Substitutions in an antibody Fv against a Vibrio ABC-three component protein

The target is ABC-three component system middle component 6, from Vibrio.

Target sequence: MIISNYQSQKLSLIVIGANILNIIKNNKNICPLTVFNLYRENFDEITFTYFSYGLDWLFICGAIDIDEFGNIKNAVS

Starting Fv, numbered sequentially along each chain: VH: QVQLVQSGAEVKKPGSSVKVSCRASGGTFSDSEYSWVRQAPGQGLEWMGGINLIFDKIHYAQKFQGRVTITADASTSTAYMELSSLRSEDTAVYYCARLELIIIPELHSPTLVMDYWGQGTLVTVSS VL: AIRMTQSPSSVSASVGDRVTITCRASQSVSNRLAWYQQKPGKAPKLLIYSASYLQSGVPSRFSGSGSGTDFTLTISSLQPEDFATYYCQQSLRSPSTFGPGTKVDIK

Backbone model:
């Protein structure tokens, strides 16, 4: 593991997370695949792997949640 | 390199409030998440809530919802936790912790860990 | 909230002994499990993250294993400085929750 590689990955995930939150703000009750497709339509090209990392980060820090239908929503702050 | 320094011990009466500060140094304050964890005498660790400054999100454990308020002041690099309507069972050491994002290449998943902890603040609620 | 349990609640062991501590979650937490060491009067210290990864600066006698609901922290040869209480923590779902702790006393 290289320190500079870690810093670059973290910065990329911050941008990805912010972009995902923007999509979710404008598109309620959509599933992760739909979020990924909207991401690719509206932002720079991204691998599914890095998109998934961003989505996972938002989930583990409590910024998003998953409802009983598998749809993504903003968590209550 | 990251250091968290908390405000000093406090003695409070039941029904009052306490506000504990956690000043961060040695890193960028606004690109992290800070959690508050308490520990009653002889007891385990209990997560109270946290503030994610990156995504501007605050979340609380349900047990404390309505009594705890977590805030941050970027100009002073300080996170705060305020607990209201104090009871004797709120006597505890209150810790702030900074969460670090760790990316594990083999697992292709990020994780958050409490890598930096403040020294703790003893709050005593005397009945 | 995901309930975490630990076993045993305490253990007394001799220097050089192998000590095993288990942690169980009420539902799957995947690999999002961390272990912390806490000495009296001190803040907790991160030992293991993502179930099995050793934090920088932690002696190799510490190891972690497990996934899903069942996790183990092992100290392969107990040292005097390992006298402490050990906590597991899940970080998959908010609210993040800690196990109740396992106190390790050296005989």
């Amino acid at each position: 593991m290289i320190i500079s590689n870690y810093q670059s990955q973290k910065l990329s995930l911050i941008v990805i997370g912010a972009n995902i939150l923007n999509i979710i703000k404008n598109n309620k009750n959509i599933c992760p695949l739909t979020v990924f497709n909207l991401y690719r339509e509206n932002f720079d090209e991204i691998t599914f792997t890095y998109f998934s990392y961003g989505l996972d980060w938002l989930f583990i820090c409590g910024a998003i949640d998953i409802d009983e239908f598998g749809n993504i929503k903003n968590a209550v702050s | 390199q990251v250091q968290l320094v908390q405000s000093g011990a406090e003695v409070k009466k039941p029904g009052s409030s306490v506000k504990v500060s956690c000043r961060a140094s040695g890193g960028t304050f606004s690109d992290s998440e800070y959690s508050w964890v308490r520990q009653a005498p002889g007891q385990g660790l209990e997560w109270m809530g946290g503030i994610n400054l990156i995504f501007d999100k605050i979340h609380y454990a349900q047990k404390f919802q309505g009594r705890v308020t977590i805030t941050a002041d970027a100009s002073t690099s300080t996170a705060y936790m305020e607990l209201s309507s104090l009871r004797s069972e709120d006597t505890a050491v209150y810790y702030c912790a900074r969460l670090e994002l760790i990316i594990i290449p083999e697992l292709h998943s990020p994780t958050l860990v409490m890598d930096y902890w403040g020294q703790g603040t003893l709050v005593t609620v005397s009945s | 909230a995901i309930r975490m349990t630990q076993s045993p609640s305490s253990v007394s062991a001799s220097v050089g002994d192998r000590v095993t501590i288990t942690c169980r979650a009420s539902q799957s937490v995947s690999n999002r499990l961390a272990w912390y060491q806490q000495k009296p009067g001190k803040a907790p210290k991160l030992l293991i993250y993502s179930a099995s990864y050793l934090q920088s600066g932690v002696p190799s006698r510490f190891s972690g294993s497990g996934s899903g609901t069942d996790f183990t922290l092992t100290i392969s040869s107990l040292q005097p400085e390992d006298f402490a209480t050990y906590y597991c923590q899940q970080s998959l779902r908010s609210p993040s929750t800690f196990g109740p702790g396992t106190k390790v006393d050296i005989k």

All structures and binding changes described here come from computational prediction, not from experiment.

The first mutant is heavy-chain His59→Met, at a CDR-H2 position with no steady target contact. Predicted affinity decreases, and the starting design remains the incumbent. The mutant has no reliable pose, so contacts cannot explain the loss.

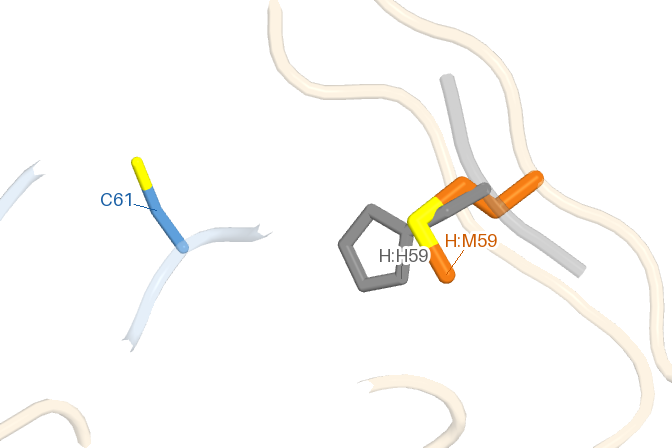
Heavy-chain His59→Met near target Cys61, with the old side chain gray, the new one orange and the target blue. These views use one predicted model apiece and draw its polar contacts as dashes; some don't hold up in repeat predictions, and the text doesn't count them.

In CDR-H3, heavy-chain Pro110→Thr replaces a proline resting against target Tyr53 and Asp56. The predicted gain is large, and this becomes the incumbent. Threonine keeps the Tyr53 contact and hydrogen bonds to Asp56 through both backbone and side chain. Proline has neither an amide hydrogen nor a hydroxyl, which probably explains the difference. Elsewhere, light-chain Arg32 gains a salt bridge to target Asp56 and contact with target Ile60, while heavy-chain His59 reaches target Gly62.

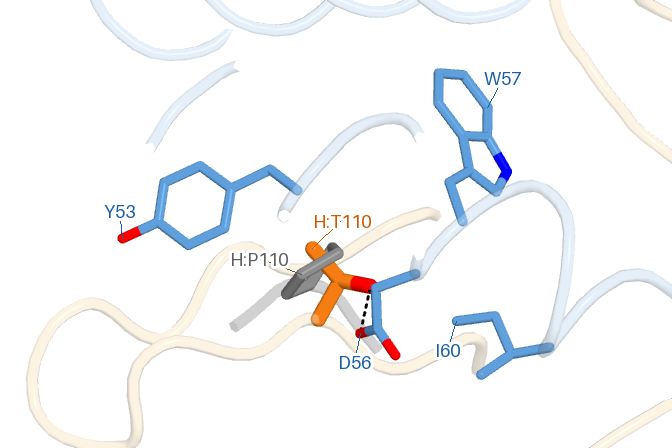
Heavy-chain Pro110→Thr with target Tyr53, Asp56, Trp57 and Ile60.

Heavy-chain Pro105→Leu/Thr110→Pro changes a proline that grazes target Tyr53, along with the threonine bonded to target Asp56. Predicted binding is much weaker, and the incumbent stays. No dependable pose emerges. Giving up the threonine's hydrogen bonds is the likely cause, though the leucine may contribute.

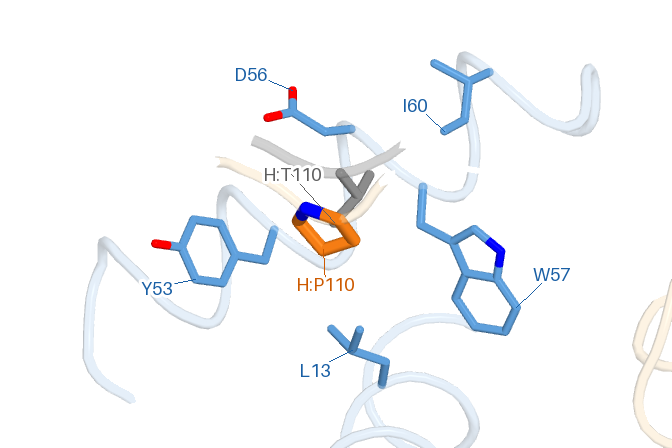
Heavy-chain Thr110→Pro with target Leu13, Tyr53, Asp56, Trp57 and Ile60.

Heavy-chain Leu101→Met alters a CDR-H3 residue that lies against target Trp57 and bonds through its backbone to target Tyr6. Predicted affinity is essentially unchanged, so leucine stays. Methionine preserves both interactions and adds target Leu13, and heavy-chain Thr110 gains a bond to the Trp57 backbone. However, light-chain Arg32 and Arg93 lose contact with target Ile60, perhaps cancelling the benefit.

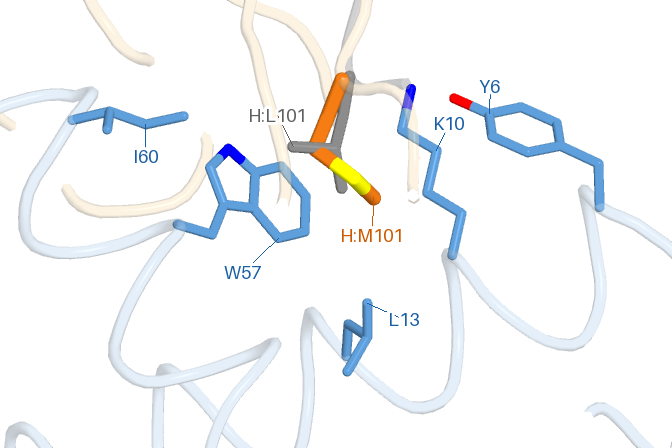
Heavy-chain Leu101→Met among target Tyr6, Lys10, Leu13, Trp57 and Ile60.

Next comes heavy-chain Phe55→Ser/Pro105→Ser. The CDR-H2 phenylalanine nestles among target Gly17, Leu21, Trp57, Leu58 and Cys61, while the proline only brushes target Tyr53. By the model, this mutant is far less likely to bind, and it is dropped. Its placement is uncertain, but a small polar serine could hardly cover the ring's hydrophobic patch. That makes position 55 the stronger suspect, although the substitutions are not separated.

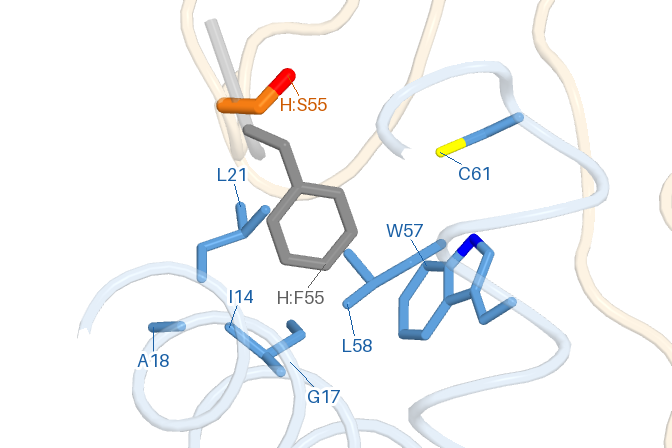
Heavy-chain Phe55→Ser, laid onto the earlier design's pose, with target Gly17, Leu21, Trp57, Leu58 and Cys61.

Heavy-chain Leu112→Gly acts on a CDR-H3 side chain touching target Trp57, Ile60 and Cys61. The result is a large predicted loss, and leucine is retained. The complex cannot be modelled with confidence. Glycine presumably leaves a hydrophobic gap and may also loosen the loop.

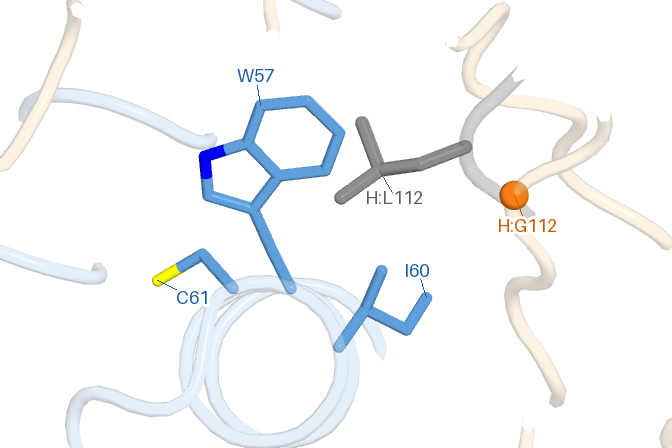
Heavy-chain Leu112→Gly beside target Trp57, Ile60 and Cys61.

In heavy-chain Glu33→His/Arg98→Tyr, the original CDR-H1 glutamate scarcely reaches target Cys61, and the CDR-H3 arginine sits near the like charge of target Lys10. Predicted affinity decreases sharply, and neither substitution is kept. There is no trustworthy pose to inspect. Any relief of repulsion seems outweighed, possibly because one or both original residues support the loops.

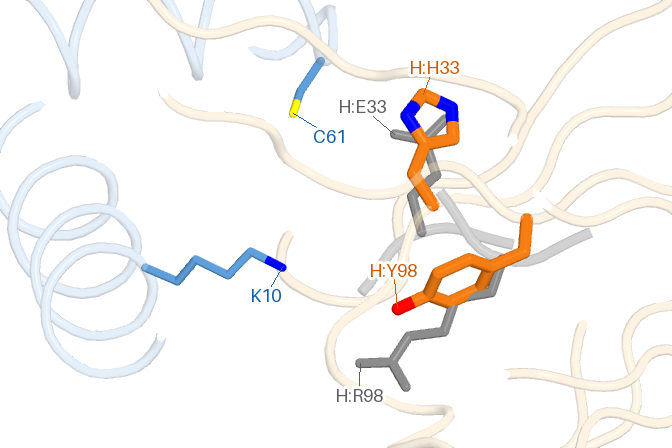
Heavy-chain Glu33→His/Arg98→Tyr with target Lys10 and Cys61.

Heavy-chain Pro105→Phe changes only the CDR-H3 proline that skims target Tyr53. This mutant is predicted to bind worse and is set aside. Phenylalanine does pack against Tyr53, but heavy-chain Ile103 loses target Gln9 and light-chain Arg93 loses target Ile60. The proline may matter more for loop shape than for direct contact.

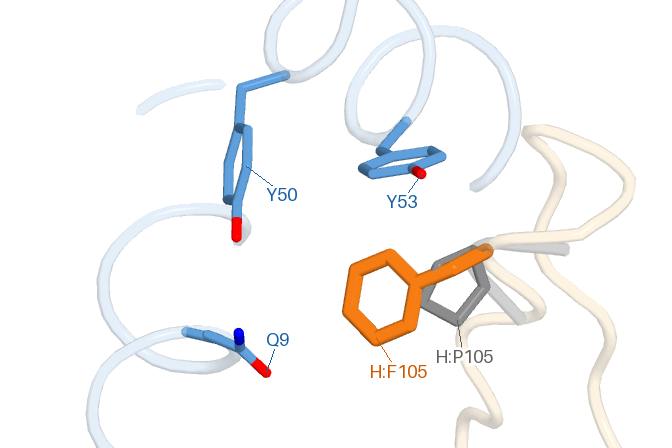
Heavy-chain Pro105→Phe near target Gln9, Tyr50 and Tyr53.

Nearby, heavy-chain Ile103→Val shortens a side chain lying against target Gln9, Leu13 and Tyr53. Predicted binding is about the same, and the incumbent stands. Valine gives up only Leu13, suggesting that this contact contributes little.

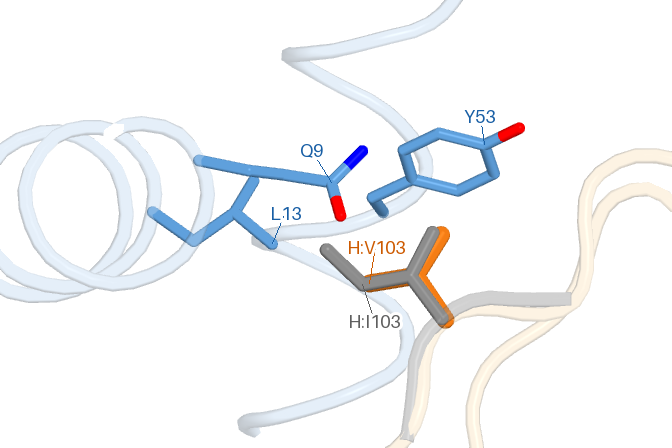
Heavy-chain Ile103→Val with target Gln9, Leu13 and Tyr53.

Heavy-chain Arg98→Tyr/Leu101→Thr replaces the arginine near target Lys10 and the leucine engaging target Tyr6 and Trp57. Predicted binding is far weaker, so both original residues stay. The mutant finds no convincing pose. Both mutants containing heavy-chain Tyr98 fare badly, but it is never tested alone, and threonine could also cover Trp57 poorly.

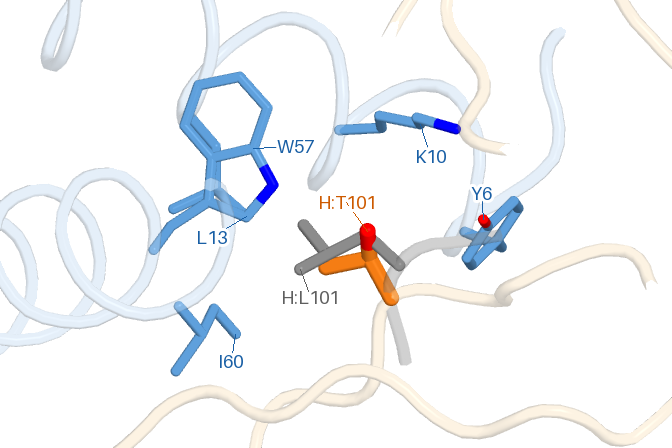
Heavy-chain Leu101→Thr among target Tyr6, Lys10, Leu13, Trp57 and Ile60.

Back in CDR-H2, heavy-chain Lys57→Val exchanges a lysine that leans on target Ala63. Predicted affinity increases, giving a new incumbent. Valine keeps Ala63 and adds target Val76, so a compact nonpolar side chain probably suits this patch. The gain comes despite heavy-chain Phe55 losing target Cys61 and light-chain Arg93 losing target Ile60.

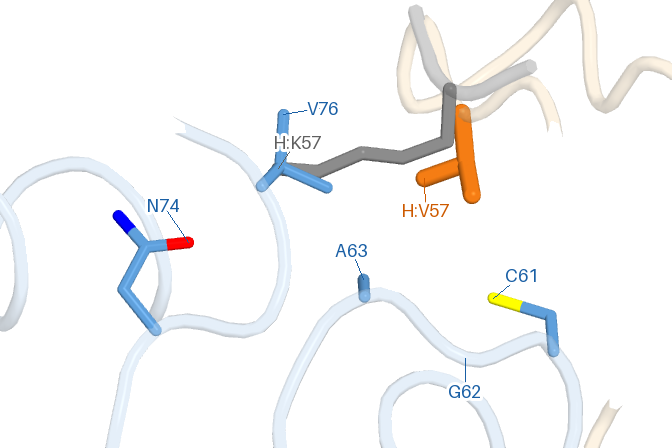
Heavy-chain Lys57→Val with target Cys61, Gly62, Ala63, Asn74 and Val76.

Heavy-chain His59→Lys/light-chain Ser91→Ala spans both chains. The histidine now touches target Gly62 and hydrogen bonds to its backbone, while the CDR-L3 serine makes glancing contact with target Ile60. The pair is predicted to bind better, and both are carried forward. Lysine retains the Gly62 interactions and also bonds to the backbone of target Ala75, whereas alanine remains peripheral. Heavy-chain Phe55 gains target Ile14, and light-chain Ser94 forms a backbone-to-backbone bond with target Ile60. Lysine's long reach and donor group, which methionine lacks, offer a plausible explanation, but neither substitution can be credited alone.

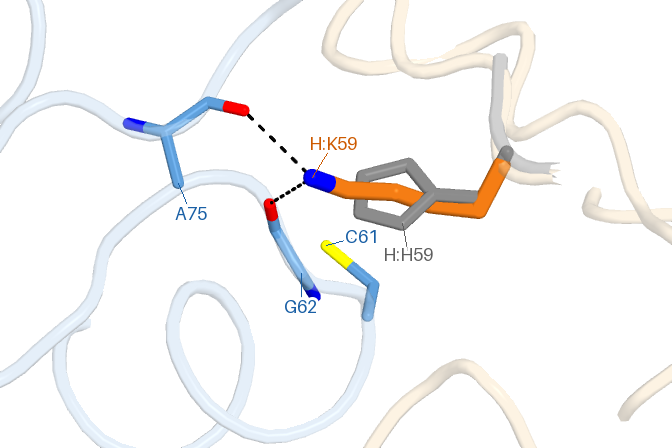
Heavy-chain His59→Lys beside target Cys61, Gly62 and Ala75.

Light-chain Arg32→Tyr replaces the CDR-L1 arginine that forms a salt bridge with target Asp56 and touches target Ile60. There is no clear predicted gain or loss, and arginine stays. Tyrosine hydrogen bonds to Asp56 and keeps Ile60, so a neutral donor apparently suffices. The newly gained contacts of heavy-chain Phe55 and light-chain Ser94 disappear, as does the packing of light-chain Arg93 against target Phe59.

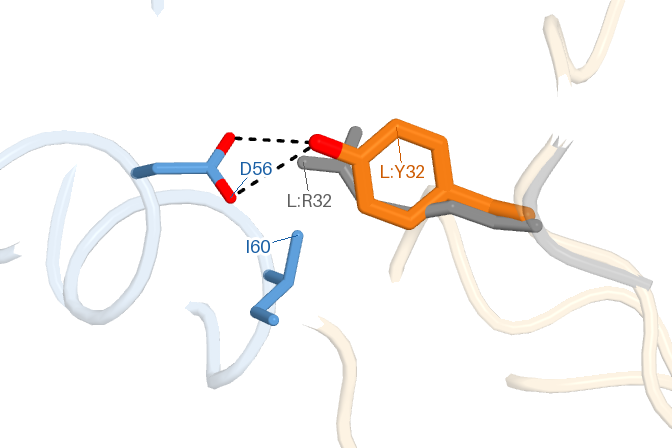
Light-chain Arg32→Tyr with target Asp56 and Ile60.

Heavy-chain Asp31→Gly alters a CDR-H1 residue whose backbone bonds to target Lys10. Predicted affinity holds roughly level, leaving the incumbent in place. Glycine makes the same bond, which is probably why the side chain is dispensable.

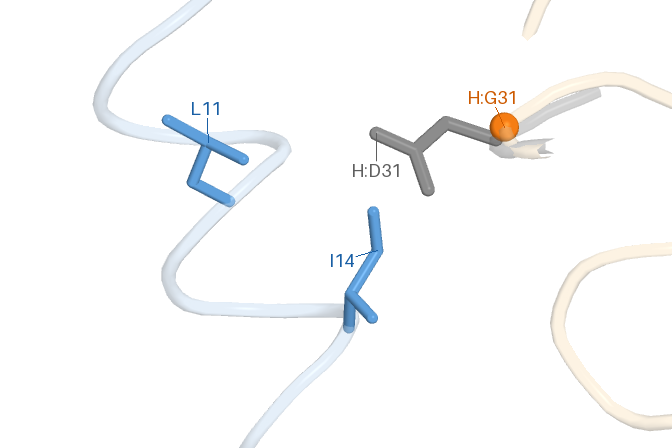
Heavy-chain Asp31→Gly near target Leu11 and Ile14.

Light-chain Ser94→Lys changes the CDR-L3 serine that touches target Cys61 and shares a backbone hydrogen bond with target Ile60. Predicted binding is stronger, and this mutant becomes the incumbent. In place of those contacts, the lysine side chain bonds to the Ile60 backbone. Its amino group may suit that carbonyl better, but the contacts explain the gain only partly, since heavy-chain Phe55 loses target Ile14 and light-chain Arg32 loses target Ile60.

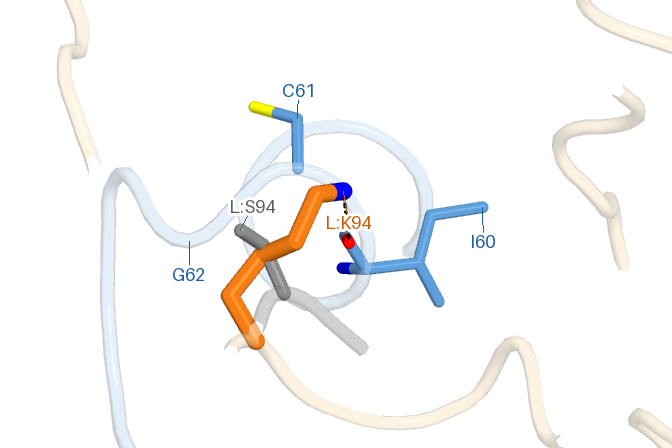
Light-chain Ser94→Lys with target Ile60, Cys61 and Gly62.

Heavy-chain Leu101→Phe revisits the leucine that contacts target Trp57 and bonds to target Tyr6. The mutant is predicted to bind about as well and is not adopted. Phenylalanine preserves those interactions and reaches target Leu13, but heavy-chain Leu112 loses Trp57, so the added bulk seems merely to redistribute packing.

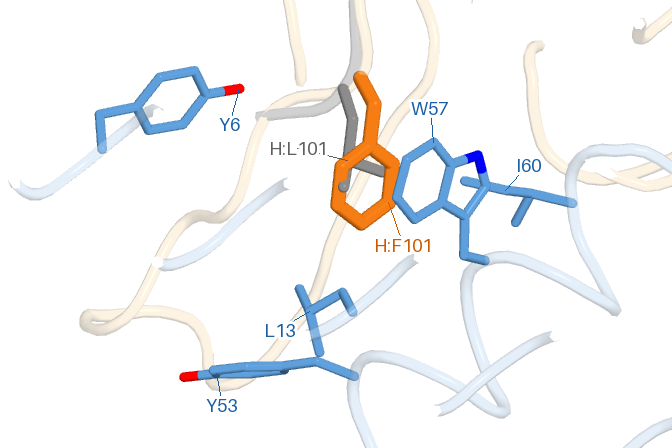
Heavy-chain Leu101→Phe among target Tyr6, Leu13, Tyr53, Trp57 and Ile60.

The best design overall combines heavy-chain Lys57→Val/His59→Lys/Pro110→Thr with light-chain Ser91→Ala/Ser94→Lys. It is predicted to bind far better than the starting Fv, and its interface is modelled with confidence.

Final sequence: VH: QVQLVQSGAEVKKPGSSVKVSCRASGGTFSDSEYSWVRQAPGQGLEWMGGINLIFDVIKYAQKFQGRVTITADASTSTAYMELSSLRSEDTAVYYCARLELIIIPELHSTTLVMDYWGQGTLVTVSS VL: AIRMTQSPSSVSASVGDRVTITCRASQSVSNRLAWYQQKPGKAPKLLIYSASYLQSGVPSRFSGSGSGTDFTLTISSLQPEDFATYYCQQALRKPSTFGPGTKVDIK

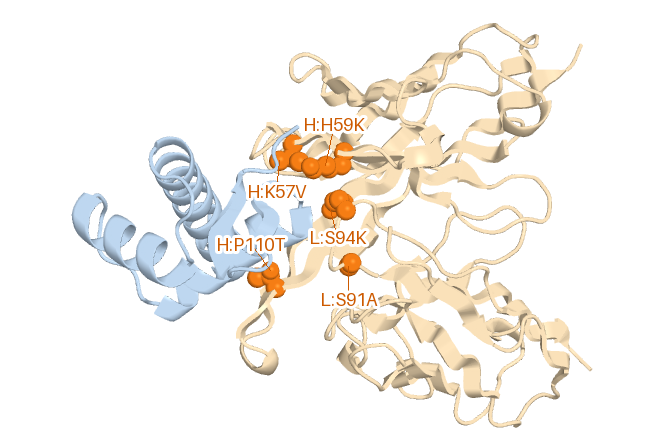
The final complex, with the target pale blue, the binder pale orange and side chains that differ from the start as orange spheres.

The predictions favor a binder that covers the target's hydrophobic helical surface around Trp57 with substantial nonpolar side chains, here heavy-chain Ile54, Phe55, Leu101 and Leu112. Beside this core, target Asp56 is best served by hydrogen-bond donors, above all heavy-chain Thr110, with either arginine or tyrosine at light-chain 32. At the edge, the favored arrangement has a small hydrophobic residue at heavy-chain 57 against target Ala63 and Val76, and lysines at heavy-chain 59 and light-chain 94 reaching the target backbone. Heavy-chain Glu100 and light-chain Arg93 pair with target Lys10 and Asp65, respectively, though neither is varied.

Methionine or phenylalanine at heavy-chain 101, and smaller residues at heavy-chain 31 and 103, are tolerated without predicted benefit. Within the heavy chain, the predictions argue against glycine at 112, proline at 110, phenylalanine at 105 and methionine at 59. On the less certain evidence of paired substitutions, they also favor keeping heavy-chain Phe55, Glu33 and Arg98, even though that arginine sits near a like charge.